Scientist: The target is ribonuclease VapC: MKELVLDASVILKWFAANEAGAREAARLRDDYEAGSVMVTVPPLLFLELVNVAGRRWKWTEDDLISFAAALGELGFEVAEPRLVNVAAWTAGGLTAYDATYAALAEERDLRLVTDDARILGIAAGVAIPLAV

The starting nanobody, numbered sequentially along its chain, is: QVQLQESGGGLEQPGGSLRLSCATSGVDFFIPGVGWYRQAPGKQRELVATFLLDIVIKYADFVEGRFTISRDNAKNTVYLQMNGLRPEDTAVYYCHAQVVEAGDDEAEDYWGQGTQVTVSS

Predicted structure:
């Protein structure tokens, strides 16, 4: 069984239709649902998803509440990295938000799967792309 | 450029069934929300059923379990199975999608041309 950290860029592609990387994301989702992959995320993931839905997609209050409830049903392991490690990655060039994912993966000796080129470039020792 | 194409409307008797299809065409897009609205003559357009990503499904109260929304991601197609049709279901049915194109963070609303559903009284 493989354990991974995923960020919002990858989670959103689980739901994508005709976007680059959607097939690779769907395969990862299938592996998660089959139990061959375990997913660990910081609580920040859920805040990012709700923020995108509310601020970018302009979902209503009822939609956002339903979405938040459904996110809680995904069954991910939830863990928080140490803030000092987040700070170290932030000093390395990531936003603190992206650094949270890198720090979590590093602390647990896991890979961060991401579709974000900036994270892949700065955190190459920890981050791996979705499409390989 | 994303386009939505509806099909499947027509004339039915009360208690009958129709299946609407909405095909999405284009590449490099993401659809946070997709579903069906309807507009009867002299009324405002109203929600019928929608997906919010593929983890929330919403139905309007008037659906009362008669309609089912589904999707085939391989075909980029969303369906509305309409059973137990009533004369008050008579309307133009529109496919609606929120679409985020590659390189954008914000969603734009797209509407199909509409397909007429008529249920005889």
């Amino acid at each position: 069984m493989k354990e991974l950290v995923l960020d919002a860029s990858v989670i959103l592609k689980w739901f994508a239709a005709n976007e680059a990387g959607a097939r690779e994301a769907a395969r990862l989702r299938d592996d998660y649902e089959a139990g061959s992959v375990m997913v660990t995320v910081p609580p920040l993931l859920f805040l990012e998803l709700v923020n995108v839905a509310g601020r970018r997609w302009k979902w209503t209050e009822d939609d956002l509440i339903s979405f938040a409830a459904a996110l809680g049903e995904l069954g991910f392991e939830v863990a928080e990295p140490r803030l000092v490690n987040v700070a170290a990655w932030t000093a390395g060039g990531l936003t603190a938000y992206d650094a949270t994912y890198a720090a979590l993966a590093e602390e647990r000796d896991l890979r961060l799967v991401t579709d974000d080129a900036r994270i892949l470039g700065i955190a190459a020792g920890v981050a791996i792309p979705l499409a390989v | 450029q994303v386009q939505l194409q509806e099909s499947g409307g027509g004339l039915e008797q009360p208690g009958g069934s129709l299946r609407l299809s909405c095909a999405t065409s284009g590449v490099d897009f993401f659809i946070p929300g997709v579903g069906w609205y309807r507009q009867a003559p002299g009324k405002q357009r109203e929600l019928v059923a929608t997906f919010l990503l593929d983890i929330v499904i919403k139905y309007a109260d008037f659906v009362e379990g008669r309609f089912t929304i589904s999707r085939d991601n391989a075909k980029n197609t969303v369906y509305l199975q309409m059973n137990g049709l009533r004369p008050e279901d008579t309307a133009v049915y529109y496919c609606h999608a929120q679409v985020v194109e590659a390189g954008d963070d914000e969603a734009e609303d797209y509407w199909g041309q509409g397909t007429q559903v008529t249920v005889s009284s």

Every structure and every effect on binding here is a computational prediction, not a measurement.

Is the binder variant D54I/K58Y/A107M likely to gain or lose affinity?

Colleague: It is predicted to lose a great deal. Originally, binder D54 forms a salt bridge with target R29, binder K58 pairs with target D62 and D63, and binder A107 rests on target W57. The variant has no reliable pose. Removing both charges plausibly hurts, but the swaps can't be judged separately.

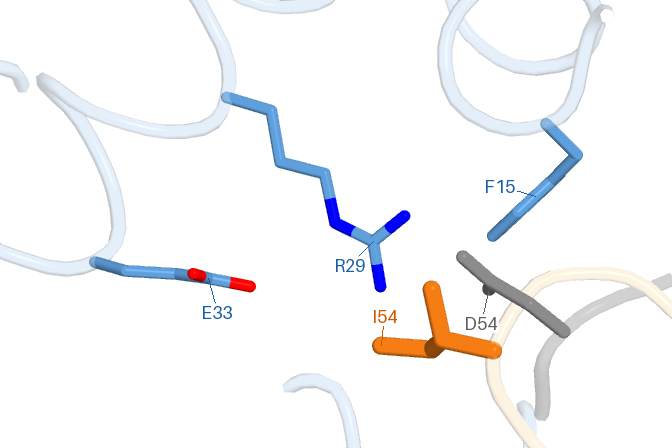
D54I overlaid on the earlier pose, with the old side chain gray, the new one orange, and target F15, R29 and E33 blue. Each close-up shows one of several predicted models, with close polar atoms joined by dashes; only those that persist from model to model count as bonds in the text.

Scientist: Is binding enhanced by P32D?

Colleague: No, predicted binding is greatly diminished. This CDR1 proline sits against target W57, and with aspartate the binder can't be placed confidently. A charge may be unwelcome beside that ring, or the loop may need proline's rigidity.

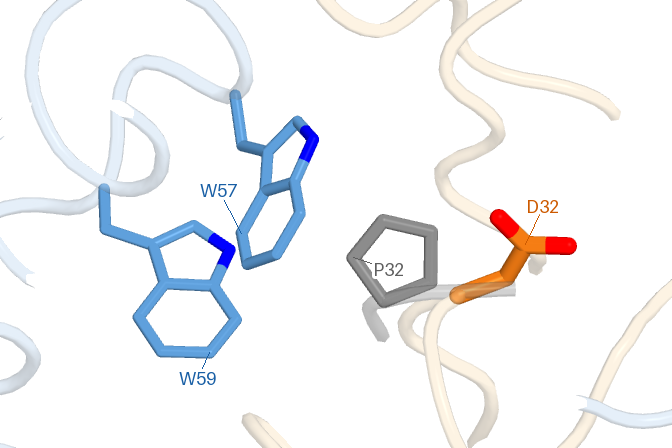
P32D overlaid on the earlier pose, beside target W57 and W59.

Scientist: Does V27R/I55Y/A107Q reduce binding?

Colleague: Yes, it is predicted to. Binder I55 nestles among target F15, F67 and A70. Tyrosine reaches L74 and hydrogen-bonds to the A70 backbone but leaves F67, and binder D54 loses its salt bridge, suggesting that the ring displaces CDR2. Binder Q107 adds a backbone hydrogen bond with target R56, while binder R27 finds no steady partner.

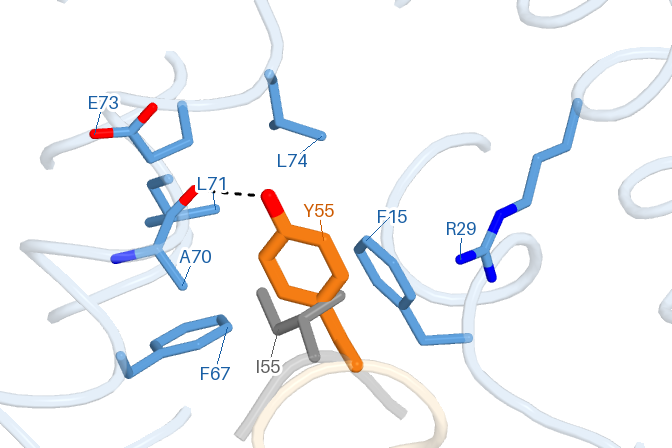
I55Y among target F15, F67, A70 and L74.

Scientist: Does D54E render the binder less effective?

Colleague: No, it is modelled as about equally effective. Glutamate keeps both the contact with target F15 and the salt bridge to R29, so either acid seems to serve. The starting design remains the current lead.

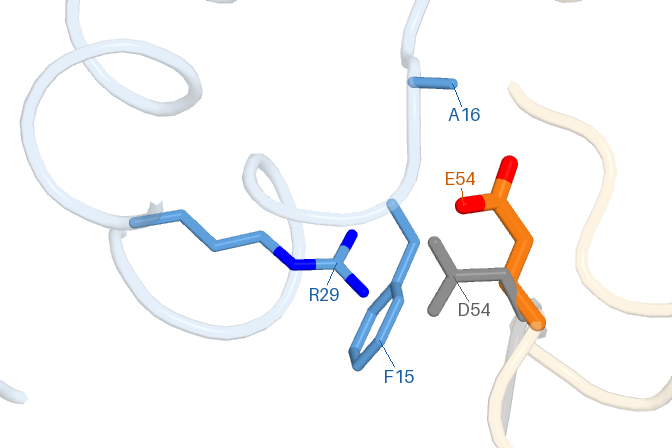
D54E beside target F15, A16 and R29.

Scientist: Is D105I likely to gain or lose affinity?

Colleague: Likely neither; predicted affinity holds. This CDR3 aspartate only grazes target R56, whereas isoleucine lies against it. Elsewhere, binder N76 loses its hydrogen bond to target N18. The swap isn't kept.

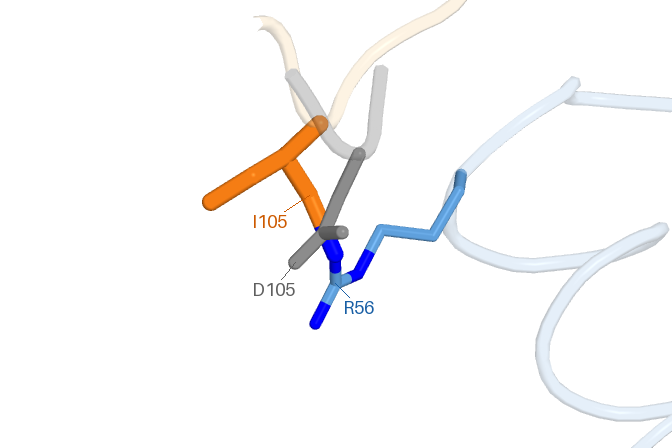
D105I beside target R56.

Scientist: Is binding enhanced by D28Q/I55D/D105W?

Colleague: No, computed binding is diminished. Binder D55 pairs with target R29 but gives up isoleucine's hydrophobic contacts with F15, F67 and A70. Binder W105 reaches target S9 and L12, and binder Q28 makes no lasting contact. Vacating the hydrophobic patch is a plausible cost, though no swap is isolated.

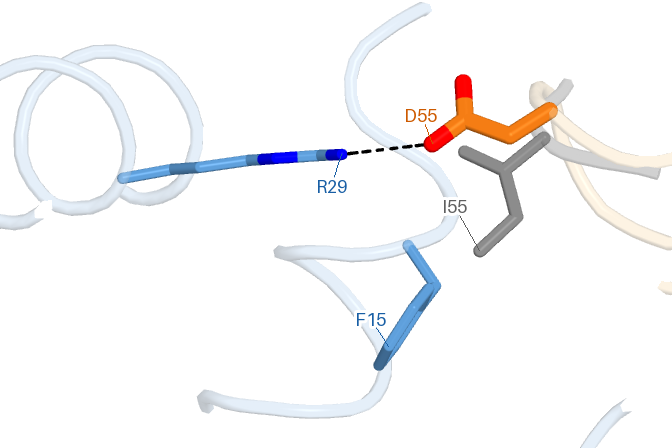
I55D near target F15 and R29, with the old binder overlaid on the new pose.

Scientist: Does F30D/L52V/L53Y reduce binding?

Colleague: Yes, sharply, according to the prediction. In the current lead, binder F30 touches target L12, A16 and W57; binder L52 meets target W59 and D63; and binder L53 sits among target F15, W57, W59 and F67. No dependable pose emerges for the variant, perhaps because so much nonpolar packing changes at once.

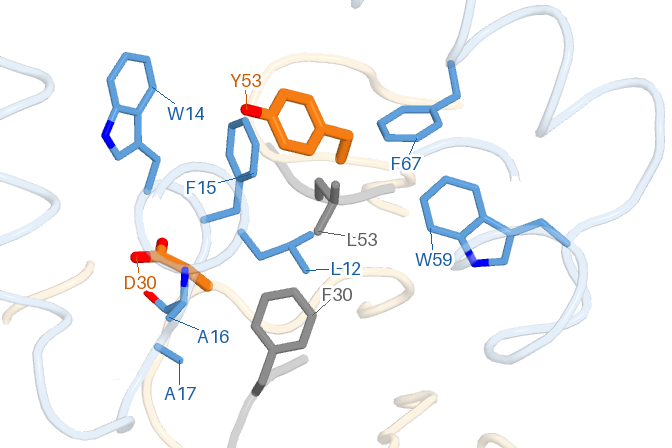
L53Y and F30D overlaid on the earlier pose, near target L12, F15, A16, W59 and F67.

Scientist: Does F30Y make the binder less effective?

Colleague: No, it is expected to bind about as well. Tyrosine keeps an aromatic ring against target A16 and W57 while losing L12, so that contact looks dispensable. The starting design is still the current lead.

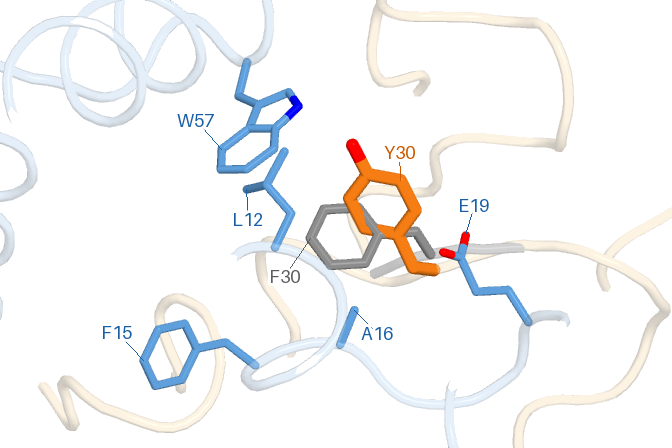
F30Y near target L12, A16 and W57.

Scientist: Would I55L/D105E gain or lose affinity?

Colleague: It is predicted to gain, and becomes the current lead. Binder L55 retains target F15, F67 and A70 and adds L71. Binder E105 lies along target R56 and forms a salt bridge with it. Leucine's different branching may fit the patch better, and glutamate's extra carbon may bring its charge within reach; either or both could explain the gain.

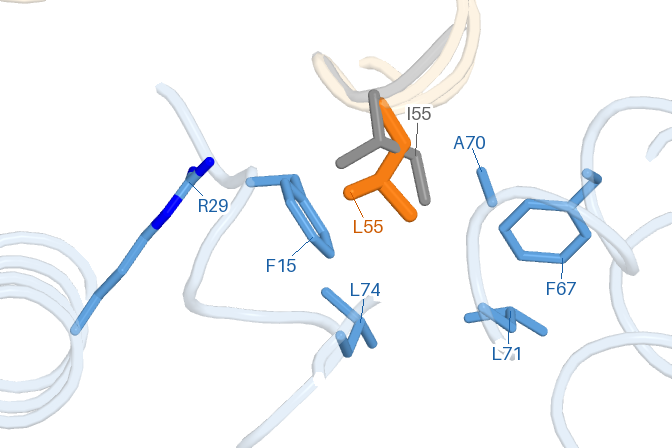
I55L among target F15, F67, A70 and L71.

Scientist: Is binding enhanced by adding E106D?

Colleague: No, predicted binding is essentially unaltered. Either acid merely brushes target R56, so shortening the side chain changes little. The current lead keeps E106.

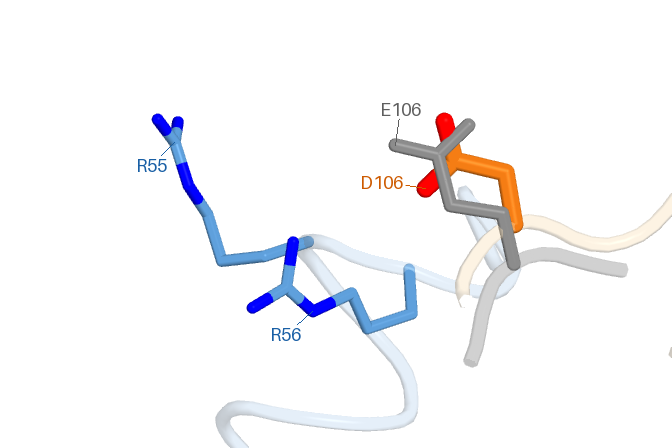
E106D near target R55 and R56.

Scientist: Does L52F/L53W/D54Q reduce binding?

Colleague: Yes, the predicted drop is large. Binder F52 keeps leucine's partners, and binder W53 extends to target I11, L12 and L49. Binder Q54 hydrogen-bonds to the backbone of target F15, but the salt bridge with R29 is gone. The missing charge or crowding by the larger rings may outweigh the added contacts.

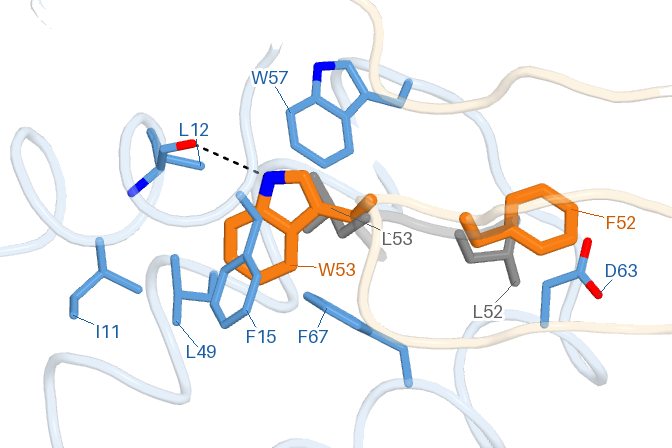
L53W and L52F near target I11, L12, F15, L49, W57, D63 and F67.

Scientist: Does F30E render the binder less effective?

Colleague: No, modelled binding is about the same. Glutamate trades the ring's packing for a salt bridge with target R56 and a hydrogen bond to W57. It also sits near the like-charged target E19, and binder E105 loses its hold on R56. These changes may cancel out, and the current lead keeps F30.

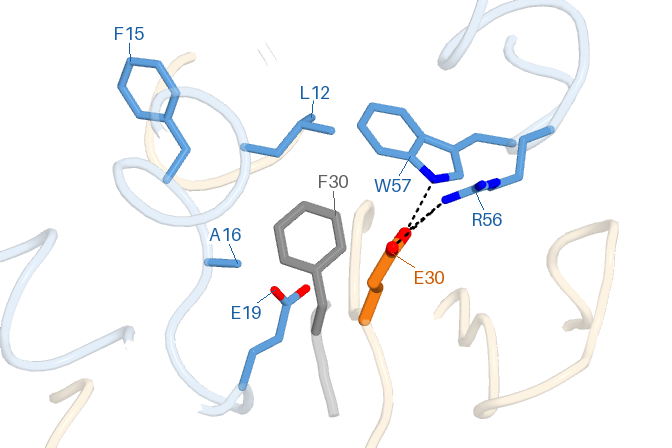
F30E near target E19, R56 and W57.

Scientist: Is Q98N likely to gain or lose affinity?

Colleague: A gain is predicted, making this the current lead. Both amides hydrogen-bond to target W59 and the backbone of W57. With the shorter one, binder P32 also meets target W59, the binder's residue 54 gains a backbone hydrogen bond with target R29, and binder E106 pairs with target K58. Some packing is lost elsewhere, but asparagine may let the loops settle closer.

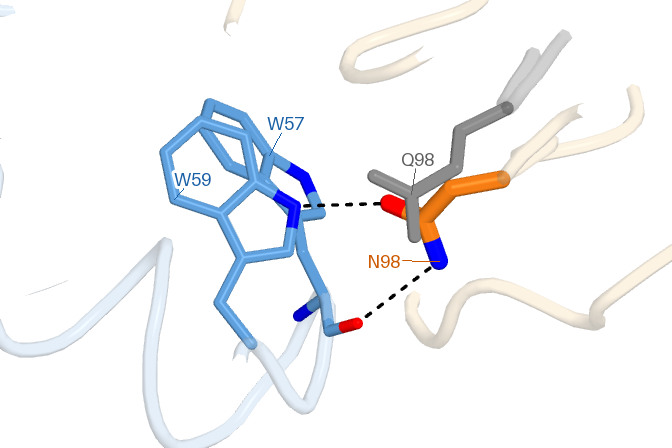
Q98N beside target W57 and W59.

Scientist: Is binding enhanced by N98L?

Colleague: No, it is predicted to weaken, so N98 stays. Leucine touches target W57 but lacks the amide, and both hydrogen bonds disappear, along with the contact between binder P32 and target W59. As the two side chains are similar in size, polarity seems to matter here.

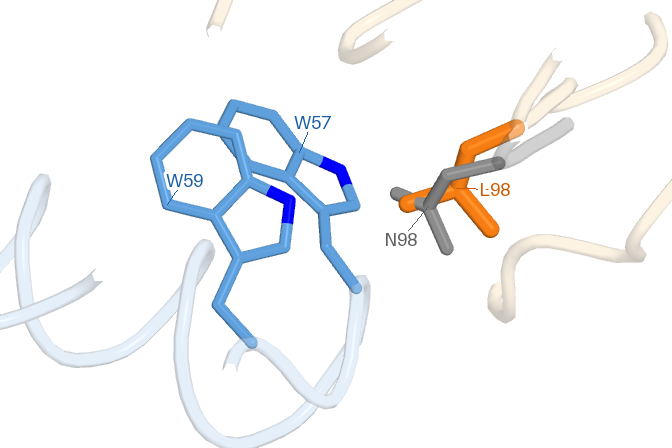
N98L beside target W57 and W59.

Scientist: Does L52W/L53M reduce binding?

Colleague: Yes, computed binding falls steeply, and both leucines stay. The new side chains keep the old partners, and binder M53 adds target L12. However, binder D54 loses backbone hydrogen bonds with target F15 and R29, and binder L55 leaves target L71. Bulkier or longer residues may push the rest of CDR2 out of position.

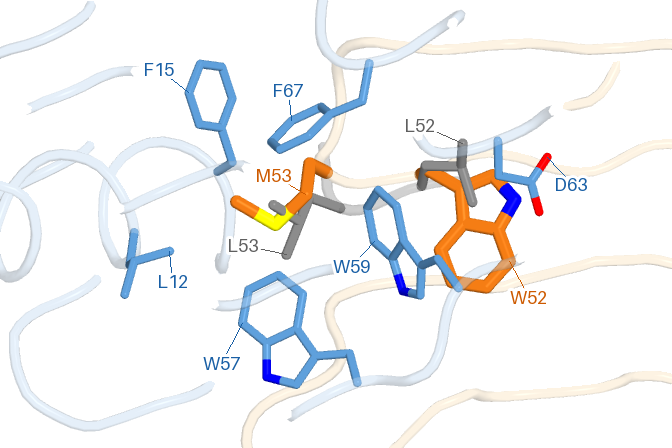
L53M and L52W near target L12, F15, W57, W59, D63 and F67.

Scientist: Does G33A/D104S/E106D make the binder less effective?

Colleague: No, it is predicted to bind better and becomes the current lead. Binder A33 sets a methyl group against target W59, which glycine hardly reaches. The acid at binder 106 switches its salt bridge from target K58 to R56, while position 104 has no steady contact before or after. E106D alone is neutral in an earlier lead, which hints at alanine, but the background differs and the credit remains uncertain.

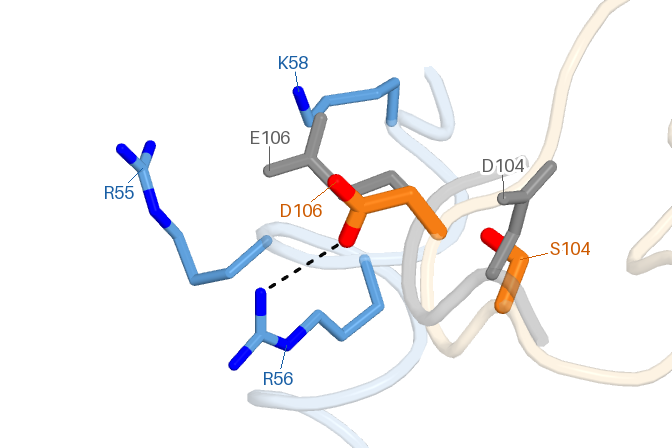
E106D and D104S near target R55, R56 and K58.

Scientist: Which design is best overall?

Colleague: That one, carrying G33A/I55L/Q98N/D104S/D105E/E106D. It has a confidently modelled interface and is predicted to bind far better than the start: QVQLQESGGGLEQPGGSLRLSCATSGVDFFIPAVGWYRQAPGKQRELVATFLLDLVIKYADFVEGRFTISRDNAKNTVYLQMNGLRPEDTAVYYCHANVVEAGSEDAEDYWGQGTQVTVSS

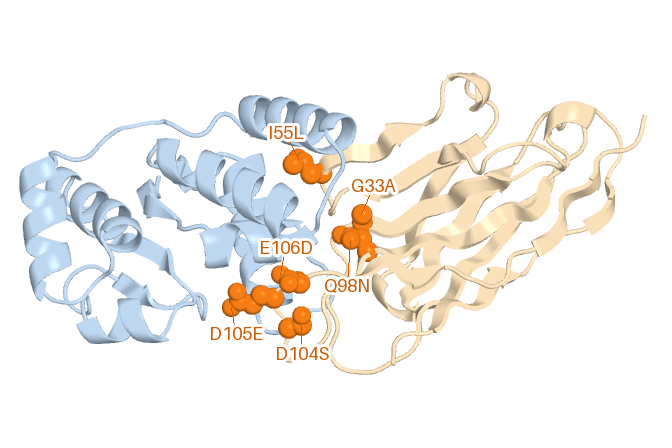
The whole final complex, with the target pale blue, the binder pale orange, and side chains that differ from the start as orange spheres.

Scientist: What does this target want from a binder?

Colleague: The predictions favor moderately sized aliphatic side chains against the hydrophobic surface formed by target F15, W57, W59, F67, A70 and L71. Binder leucines 52, 53 and 55 cover it, with P32 and A33 resting on the tryptophans. At binder 98, they favor a short amide that hydrogen-bonds to target W57 and W59.

Around that core, the favored design matches charges: an acid at binder 54 faces target R29, binder K58 faces target D62 and D63, and acids at binder 105 and 106 face target R56. Binder 30 is more forgiving, accepting tyrosine or glutamate.

The predictions argue against aspartate at binder 32 and leucine at 98. Less directly, since these swaps come in combinations, they disfavor large rings at 52, 53 or 55, an acid at 55, and removing the charges at 54 and 58. Extra contacts alone don't ensure better predicted binding, especially when existing salt bridges or hydrogen bonds are lost.